Client: The target is a DUF721 domain-containing protein from Ignavibacteria: MPEDIKSIGDIINNDPVFSNLRNVMQQSDVVIEFIKIFPDLLKIASAVKVEKKTLFLRVENSAWRSEIKFKEKIIIDKVNEYFKDDRIKAVRFVK

The starting binder is an antibody Fv: VH: EVQLQQSGAELARPGASVKLSCKASGYTSIDPSMQWVKQRPGQGLEWIGAIDIDDGYARYIQNFKGKATLTADKSSSTAYMQLSSLASEDSAVYYCARLALLEDGVTVDYWGQGTSVTVSS VL: DIVMTQSPASLSMAIGEKVTIRCITSTDIDDDLNWYQQKPGEPPKLLISEASTLQPGVPSRFSSSGYGTDFVFTIENMLSEDVADYYCLQDHEALYTFGGGTKLEIK

Predicted structure:
């Protein structure tokens, strides 16, 4: 265990009563941290939401959308490794 | 800024193999696929395939399956294309190319200088 | 594979004339069509992206329009420096594909 004292976040993360809040926080974390994981995508893609372990990206350029689609496994692996948790299993696109 | 440096010209006999290289320079935390294009003398541009330098996964246009083999070395940011069973129709300039990574260009906008392959009996 | 049918294959024009090149695609590619210029001994140079977006430094006499399957590239007032080969490219889905090209010459 880390040396730091655990916060209210530790209670929320482990108590079944807070399952819905935990899901919302975990989905928001992926969106917020996306560009830290992929800094070179700053002007190419933006994370919009996570639903049912699916990360939705807005990518306006079609060639980059196609490239990101081919790199789906790499993106999934890097996101889940960053959080050390199975946060997403798919990547899809929104308008 | 991304720069693509290709290996030098190749002269080969029919039936031989050659291996071309394309070294990328520039910053990326996620590398776009390296694209490969063929251009015979006086002819148009023809896609060959693409390789993901991150995991080595290659995709080929049907006509080049069995002719071209794409590999990559992530640590040196270098993509390779091996052409096998060379014949006169393989005499061409071969380009590597990549999508623009940042602000400039929204499509294939970075090109190598080209590598000439000449197959002669 | 998306098949790109580019026409004409060659074109001879006098200086000052209007050049028109067409690209027809085998499937709907939205506006995911790009135009390239290639001069001898050089790699292709991107002129227009997303069917109509002129790249920085490209003269305004170049233009293009289209959506779906039918695209048109235009040079108003041809100059001698416009002698080159021109290609359309779809980047709607990988693997990307080129049109057959158009050789543009001075009449």
């Amino acid at each position: 265990m880390p040396e730091d004292i655990k916060s209210i976040g530790d209670i929320i993360n482990n108590d079944p009563v807070f399952s819905n809040l935990r899901n919302v926080m975990q989905q928001s974390d992926v969106v917020i941290e996306f560009i830290k994981i992929f800094p070179d995508l700053l002007k190419i893609a933006s994370a919009v939401k996570v639903e049912k372990k699916t990360l939705f990206l807005r990518v306006e350029n079609s060639a980059w959308r196609s490239e990101i689609k081919f790199k789906e496994k790499i993106i999934i692996d890097k996101v889940n490794e960053y959080f050390k948790d199975d946060r997403i299993k798919a990547v899809r696109f929104v308008k | 800024e991304v720069q693509l440096q290709q290996s030098g010209a190749e002269l080969a006999r029919p039936g031989a193999s050659v291996k071309l290289s394309c070294k990328a320079s520039g910053y990326t935390s996620i590398d776009p696929s390296m694209q490969w294009v063929k251009q015979r003398p006086g002819q148009g541009l023809e896609w060959i395939g693409a390789i993901d330098i991150d995991d080595g996964y290659a995709r080929y246009i049907q006509n080049f399956k069995g002719k071209a083999t794409l590999t990559a070395d992530k640590s040196s940011s270098t993509a390779y294309m091996q052409l096998s069973s060379l014949a006169s129709e393989d005499s061409a300039v071969y380009y590597c190319a990549r999508l623009a990574l940042l602000e400039d260009g929204v499509t294939v906008d970075y090109w190598g200088q080209g590598t000439s392959v000449t197959v002669s009996s | 594979d998306i098949v790109m049918t580019q026409s004409p294959a060659s074109l001879s024009m006098a200086i000052g004339e209007k050049v028109t090149i067409r690209c027809i695609t085998s499937t709907d590619i939205d506006d995911d069509l790009n135009w390239y210029q290639q001069k001898p001994g050089e790699p292709p140079k991107l002129l227009i992206s997303e069917a109509s977006t002129l790249q920085p430094g490209v003269p305004s006499r170049f233009s293009s329009s289209g959506y779906g399957t039918d695209f048109v590239f235009t040079i108003e007032n041809m100059l001698s420096e416009d002698v080159a080969d021109y290609y359309c490219l779809q980047d709607h889905e990988a693997l990307y594909t080129f049109g057959g090209g158009t050789k543009l010459e001075i009449k």

Where do they meet?

Consultant: Mostly along a helical stretch of the target. Binder residues carry VH or VL, numbered sequentially along each chain; residues without a prefix are the target's. VH P32, VH L99 and VH L101 surround W64, while VH R59 lies against F70. VH S33 and VH Q35 hydrogen-bond to E67, VH D52 forms a salt bridge with K71, and VL D32 and VL D91 hydrogen-bond to S62. All structures and outcomes here are computed, not measured.

Client: VH D54 in CDR-H2 grazes K71 and I74, and VH L99 in CDR-H3 rests on A63 and W64. Would VH D54→L/VH L99→E bind any differently from the starting design?

Consultant: No, essentially no differently in the prediction. VH L54 has no stable contact, and VH E99 hydrogen-bonds to N61. The pose shifts, losing contacts with L41, E67 and K71, so the new bond may merely offset losses. The starting sequence remains the working design.

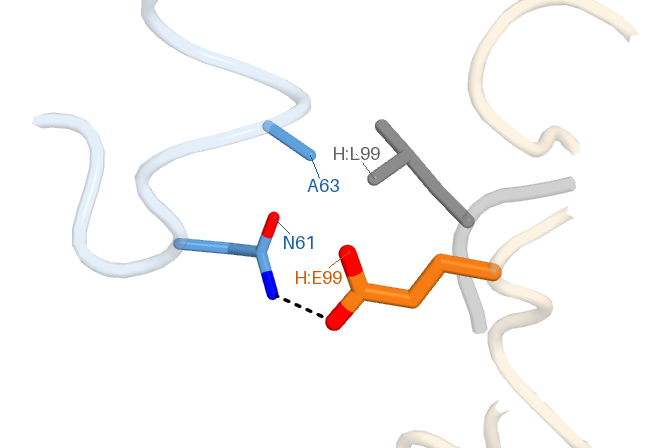
VH L99→E near target N61 and A63, with the old binder overlaid on the new pose, the old side chain gray, the new one orange and target residues blue. Here and below, any dashes link polar atoms that lie close in one sampled model; a bond that most other predictions lack is treated as absent in the text.

Client: In CDR-H1, VH S29 hydrogen-bonds to D40 and K78, and VH P32 sits against W64. Would VH S29→F/VH P32→D tighten or loosen the grip?

Consultant: Likely neither, as modelled. The variant has no reliable pose, so contacts cannot explain the tie. Neither change is kept.

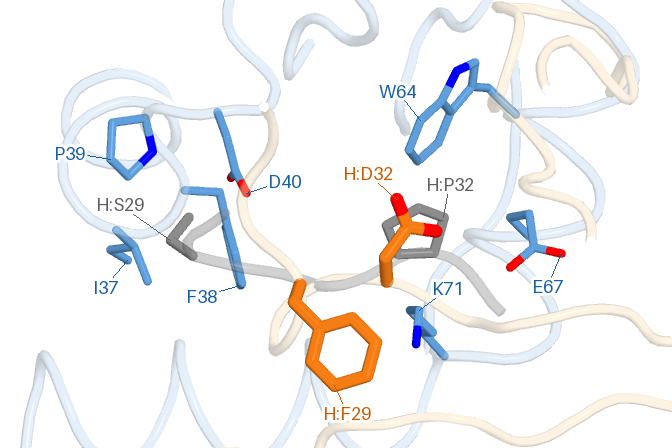
VH S29→F/VH P32→D overlaid on the earlier pose, with target residues including D40, W64 and E67.

Client: VH L99→G removes the side chain touching A63 and W64. Does this variant bind more tightly than the working design?

Consultant: No, predicted binding is weaker, and the pose is uncertain. Since glutamate is tolerated here in a paired change, the trouble may be the empty space or extra flexibility that glycine brings. Leucine stays.

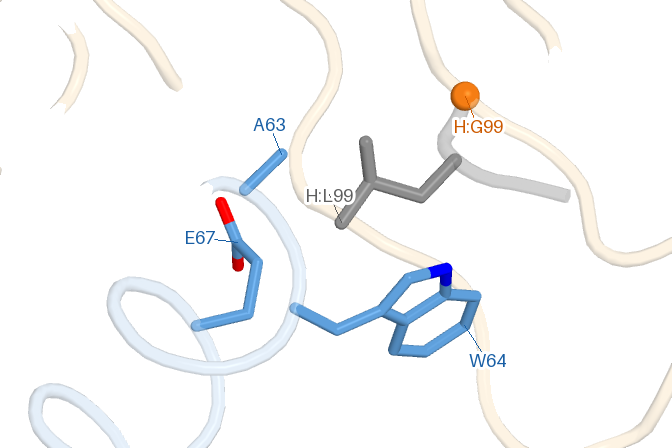
VH L99→G beside target A63, W64 and E67.

Client: What about VH P32→D alone, replacing the proline against W64: gain, loss, or wash?

Consultant: A predicted loss, without a dependable pose. A carboxylate probably makes a poor neighbor for the W64 ring and acidic E67. The earlier tie suggests that VH S29→F can compensate, though how is unclear. Proline stays.

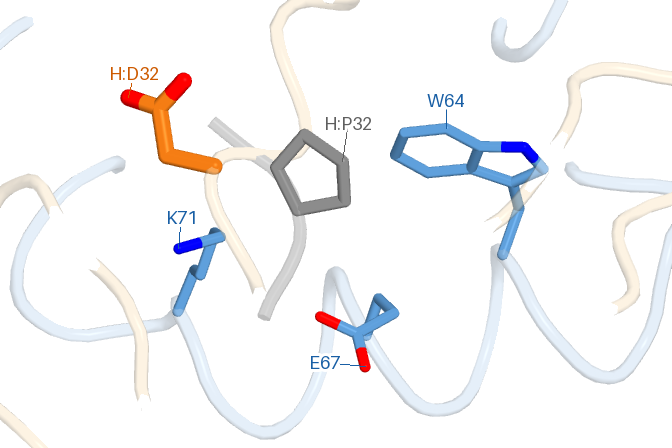
VH P32→D overlaid on the earlier pose, near target W64, E67 and K71.

Client: VH E103 in CDR-H3 brushes K43, and VL Y96 in CDR-L3 skims A63, S66 and E67. Can VH E103→D/VL Y96→L out-bind the working design?

Consultant: No, it is predicted to fall short and is dropped. Both side chains get smaller, but without a trustworthy pose, neither change can be singled out.

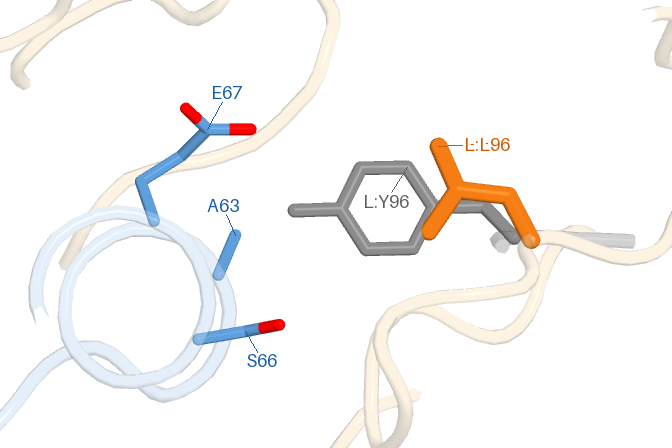
VL Y96→L overlaid on the earlier pose, near target A63, S66 and E67.

Client: VH L102 in CDR-H3 has no consistent target contact, and VL A94 in CDR-L3 just reaches S66. Is VH L102→W/VL A94→S predicted to be the better binder?

Consultant: No, it is predicted worse and is set aside. Tryptophan might crowd the loop, but the pose is unresolved and the serine could equally be responsible.

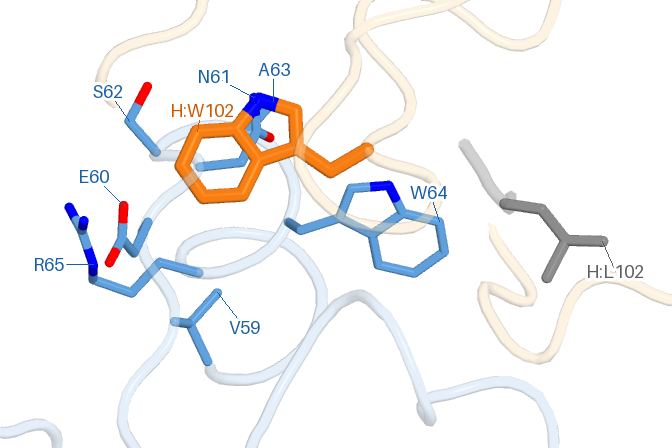
VH L102→W overlaid on the earlier pose, beside target residues V59 through R65.

Client: VH Y57 in CDR-H2 makes no lasting contact, while VL Y96 lightly touches A63, S66 and E67. Would VH Y57→Q/VL Y96→K bind any differently?

Consultant: Yes, far more strongly by prediction. VH Q57 only grazes F70, and VL K96 only grazes S66. Elsewhere, VH R59 gains a salt bridge with E67 and VL E93 a backbone hydrogen bond to S66, while VH Q35 loses its bond to E67. Replacing the bulky rings may let neighbors settle against the helix, though neither change is isolated. Both enter the working design.

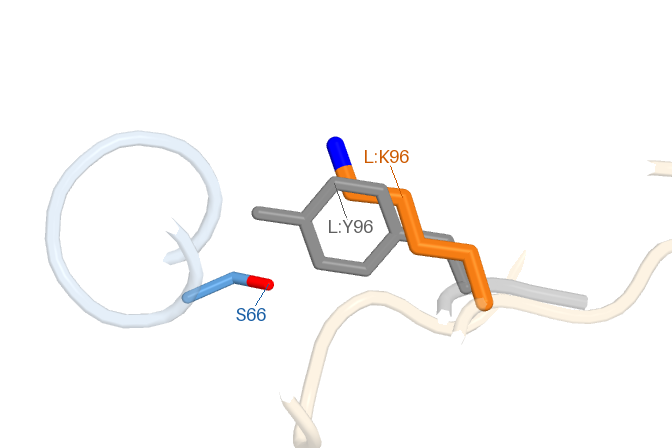
VL Y96→K near target S66, with the old binder overlaid on the new pose.

Client: VL D32 in CDR-L1 now touches S62 and forms a salt bridge with R65, and VL A94 rests on F70. Would VL D32→R/VL A94→Q tighten or loosen the grip?

Consultant: Loosen it greatly, as modelled. Neither new residue holds a contact, and the pose shifts, shedding contacts with I44, E67 and K69. Arginine may be repelled by R65, and glutamine may not fit where alanine does. Both are discarded.

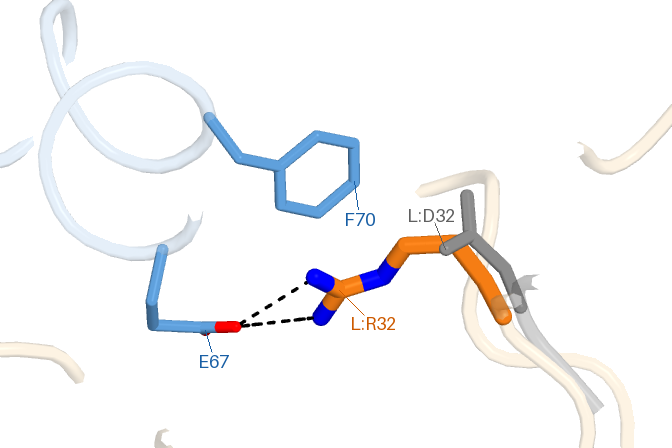
VL D32→R with target E67 and F70, the old binder overlaid on the new pose.

Client: VH P32 lies against W64, and VH R59 in CDR-H2 pairs with E67 and leans on F70. Does VH P32→E/VH R59→T bind more tightly?

Consultant: No, computed binding is far weaker, with no reliable pose. This again puts an acid beside W64, and threonine probably cannot reach as arginine does. Either could hurt, and neither is kept.

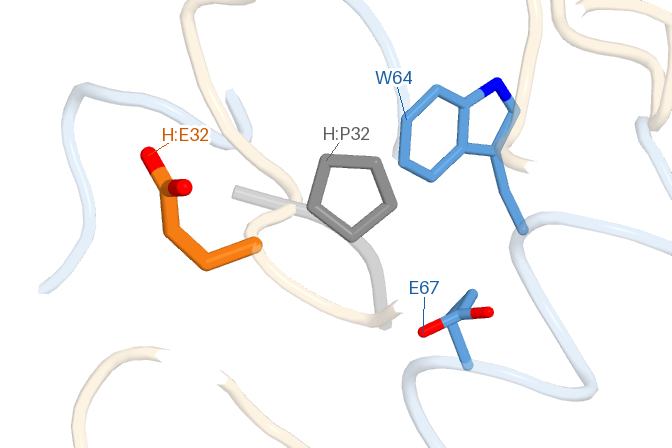
VH P32→E overlaid on the earlier pose, near target W64 and E67.

Client: VH D52 in CDR-H2 has its salt bridge with K71, and VL H92 in CDR-L3 makes a backbone hydrogen bond to K69. Is VH D52→L/VL H92→Y a gain, loss, or wash?

Consultant: A predicted gain. VH L52 nestles against F70 and K71, and VL Y92 retains the backbone bond. VH S33 also meets F70, and VH Q35 regains its bond to E67, although VH R59 loses its salt bridge. Nonpolar contact with the F70 ring and the K71 carbon chain plausibly outweighs the exposed charge pairs, but the tyrosine may contribute too. Both changes carry forward.

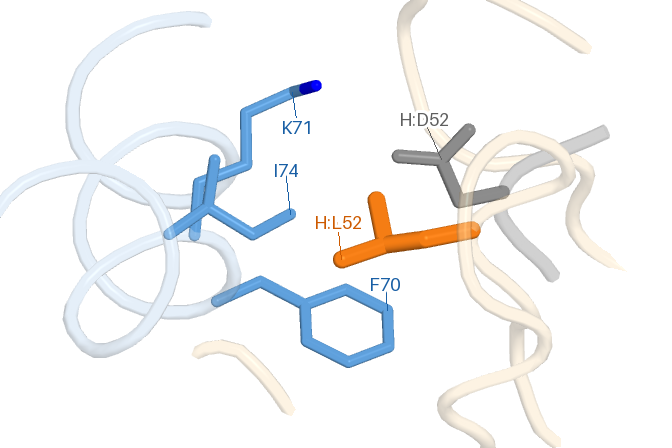
VH D52→L beside target F70, K71 and I74.

Client: VH V108 in CDR-H3 has no regular contact with the target. Can VH V108→K out-bind the working design?

Consultant: Yes, it is predicted to. The lysine has no regular contact either, but VH R59 gains a hydrogen bond to the F70 backbone. The effect may be indirect, perhaps through loop shape; the contacts do not establish how. It joins the working design.

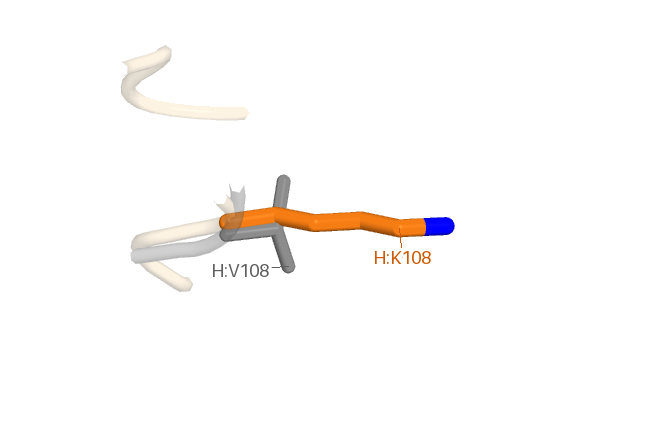
VH V108→K, with no target residue close enough to draw.

Client: VH I51 in CDR-H2 brushes F70, and VL D30 in CDR-L1 forms a salt bridge with K95. Is VH I51→P/VL D30→E predicted to be the better binder?

Consultant: No, it is predicted far worse. VH P51 still brushes F70 and VL E30 keeps the bridge, but VH L101 comes off W64. Proline may distort the backbone supporting CDR-H2, although the pairing leaves the cause open. Neither is retained.

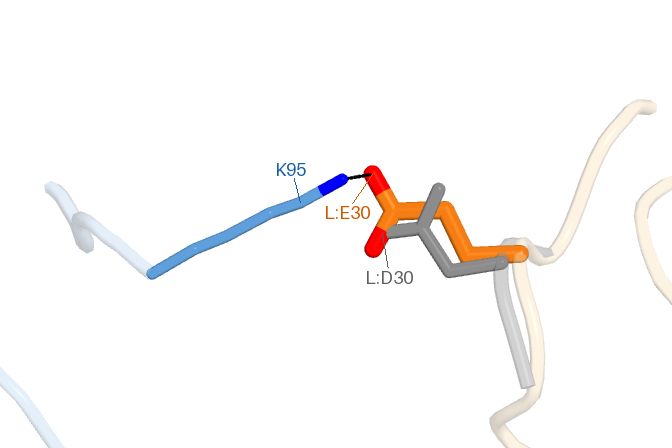
VL D30→E beside target K95.

Client: VH S29 now only skims D40, and VH Q57 skims F70 and I74. Would VH S29→F/VH Q57→D bind any differently?

Consultant: Yes, more weakly in the model. Both faint contacts persist, but CDR-H3 rearranges its hold, gaining backbone bonds to N61 and a VH L101 contact with A63 while VH L99 leaves A63 and W64. VH A50 also leaves F70. The new bonds may not repay the lost packing on those aromatic rings. The working design stands.

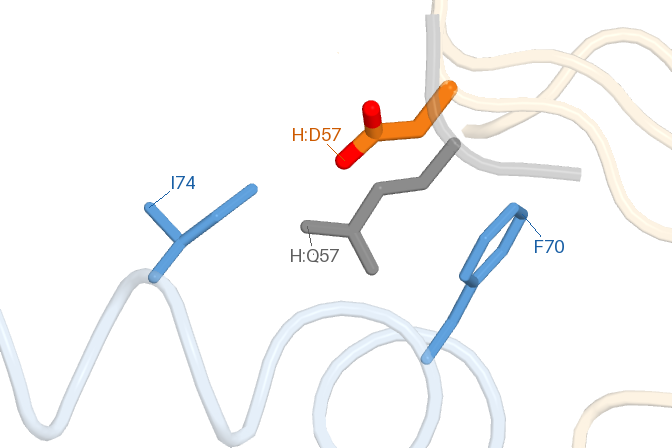
VH Q57→D near target F70 and I74.

Client: In CDR-H1, VH D31 makes a backbone hydrogen bond to K71, while VH S33 touches F70 and bonds to E67 through both backbone and side chain. Would VH D31→S/VH S33→Y tighten or loosen the grip?

Consultant: It is expected to loosen it. VH S31 only grazes K71, and VH Y33 lies against E67 and F70 without those hydrogen bonds. The large ring probably prevents the close approach they need, though either change could contribute. Both are dropped.

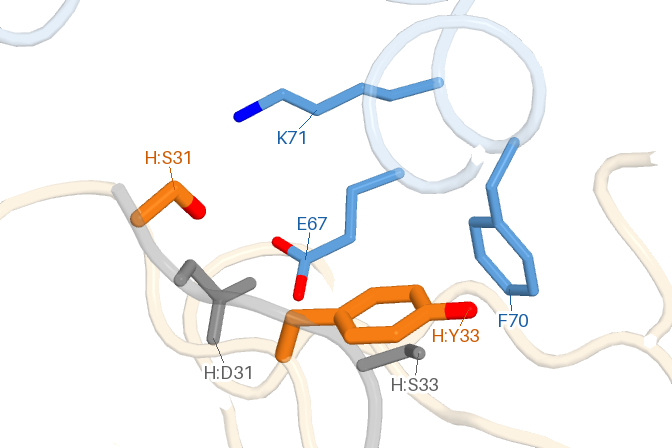
VH D31→S/VH S33→Y beside target E67, F70 and K71.

Client: VH L52 presses against F70 and K71, and VL E50 in CDR-L2 touches S62 and bonds to its backbone. Does VH L52→V/VL E50→R bind more tightly?

Consultant: No, predicted binding is essentially unchanged. Valine keeps both contacts, and VH Q57 gains a bond to the F70 backbone. VL R50 forms a salt bridge with E60 and bonds to its backbone, but sits near positive R65 and K95, which may cancel the benefit. Neither is adopted.

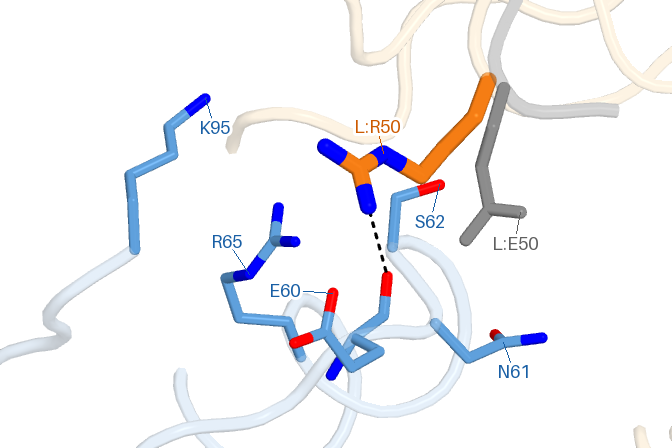
VL E50→R among target E60, N61, S62, R65 and K95.

Client: VH S29 just reaches D40, while VL D91 in CDR-L3 hydrogen-bonds to S62 and the A63 backbone. Is VH S29→R/VL D91→I a gain, loss, or wash?

Consultant: A computed wash. VH R29 rests on D40, and VL I91 on S62 and A63. New hydrogen bonds from VL D32 and VL E50 to S62, and from VL K96 to S66, may replace those lost. The working design is unchanged.

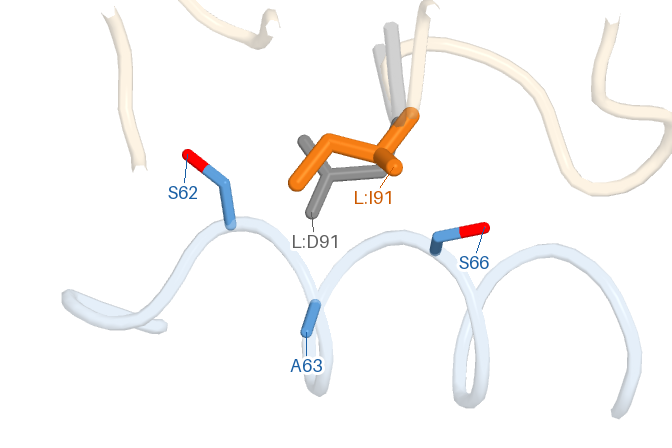
VL D91→I beside target S62, A63 and S66.

Client: VL E50→L replaces the glutamate that touches S62 and bonds to its backbone. Can it out-bind the working design?

Consultant: No, it ties in the prediction and is not kept. Leucine still touches S62 without the hydrogen bond, suggesting that bond adds little overall.

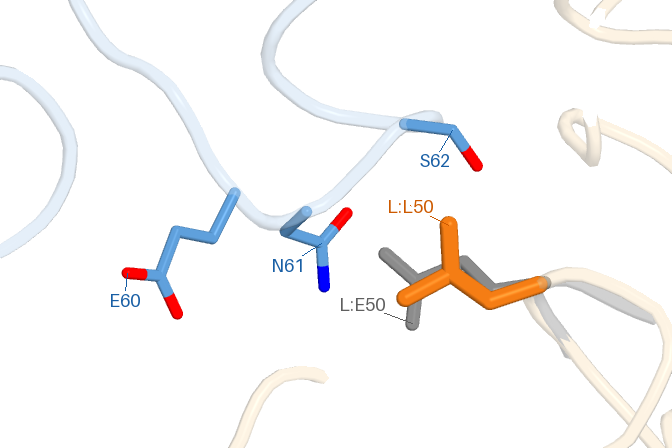
VL E50→L near target E60, N61 and S62.

Client: Which design comes out best overall?

Consultant: The one carrying VH D52→L/VH Y57→Q/VH V108→K/VL H92→Y/VL Y96→K. It has a confidently modelled interface and is predicted to bind far better than the start: VH: EVQLQQSGAELARPGASVKLSCKASGYTSIDPSMQWVKQRPGQGLEWIGAILIDDGQARYIQNFKGKATLTADKSSSTAYMQLSSLASEDSAVYYCARLALLEDGVTKDYWGQGTSVTVSS VL: DIVMTQSPASLSMAIGEKVTIRCITSTDIDDDLNWYQQKPGEPPKLLISEASTLQPGVPSRFSSSGYGTDFVFTIENMLSEDVADYYCLQDYEALKTFGGGTKLEIK

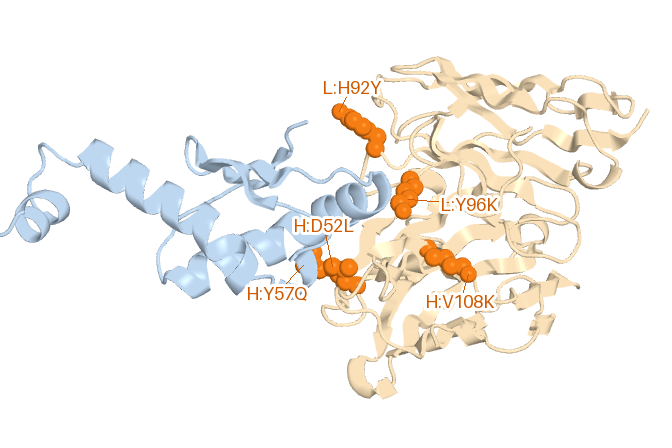
The final complex, with the target pale blue, the binder pale orange and side chains that differ from the start as orange spheres.

Client: What does this target want from a binder?

Consultant: The predictions favor close packing around two aromatic residues. W64 takes nonpolar VH I30, VH P32, VH L99 and VH L101, plus a hydrogen bond from VH T107. F70 takes small VH A50 and VL A94, long VH R59, and an aliphatic side chain at VH 52.

Around those patches, they favor small, polar VH S33 for E67, and acids at VL 30 and VL 32 facing K95 and R65. They also prefer VH Q57 and VL K96 together over two tyrosines, and lysine at VH 108, despite little direct contact. VL 50 and VL 91, beside S62, appear tolerant.

They disfavor glycine at VH 99 and, generally, acids at VH 32. On the less certain evidence of paired changes, they also argue against proline at VH 51, bulk at VH 33 and a positive charge at VL 32.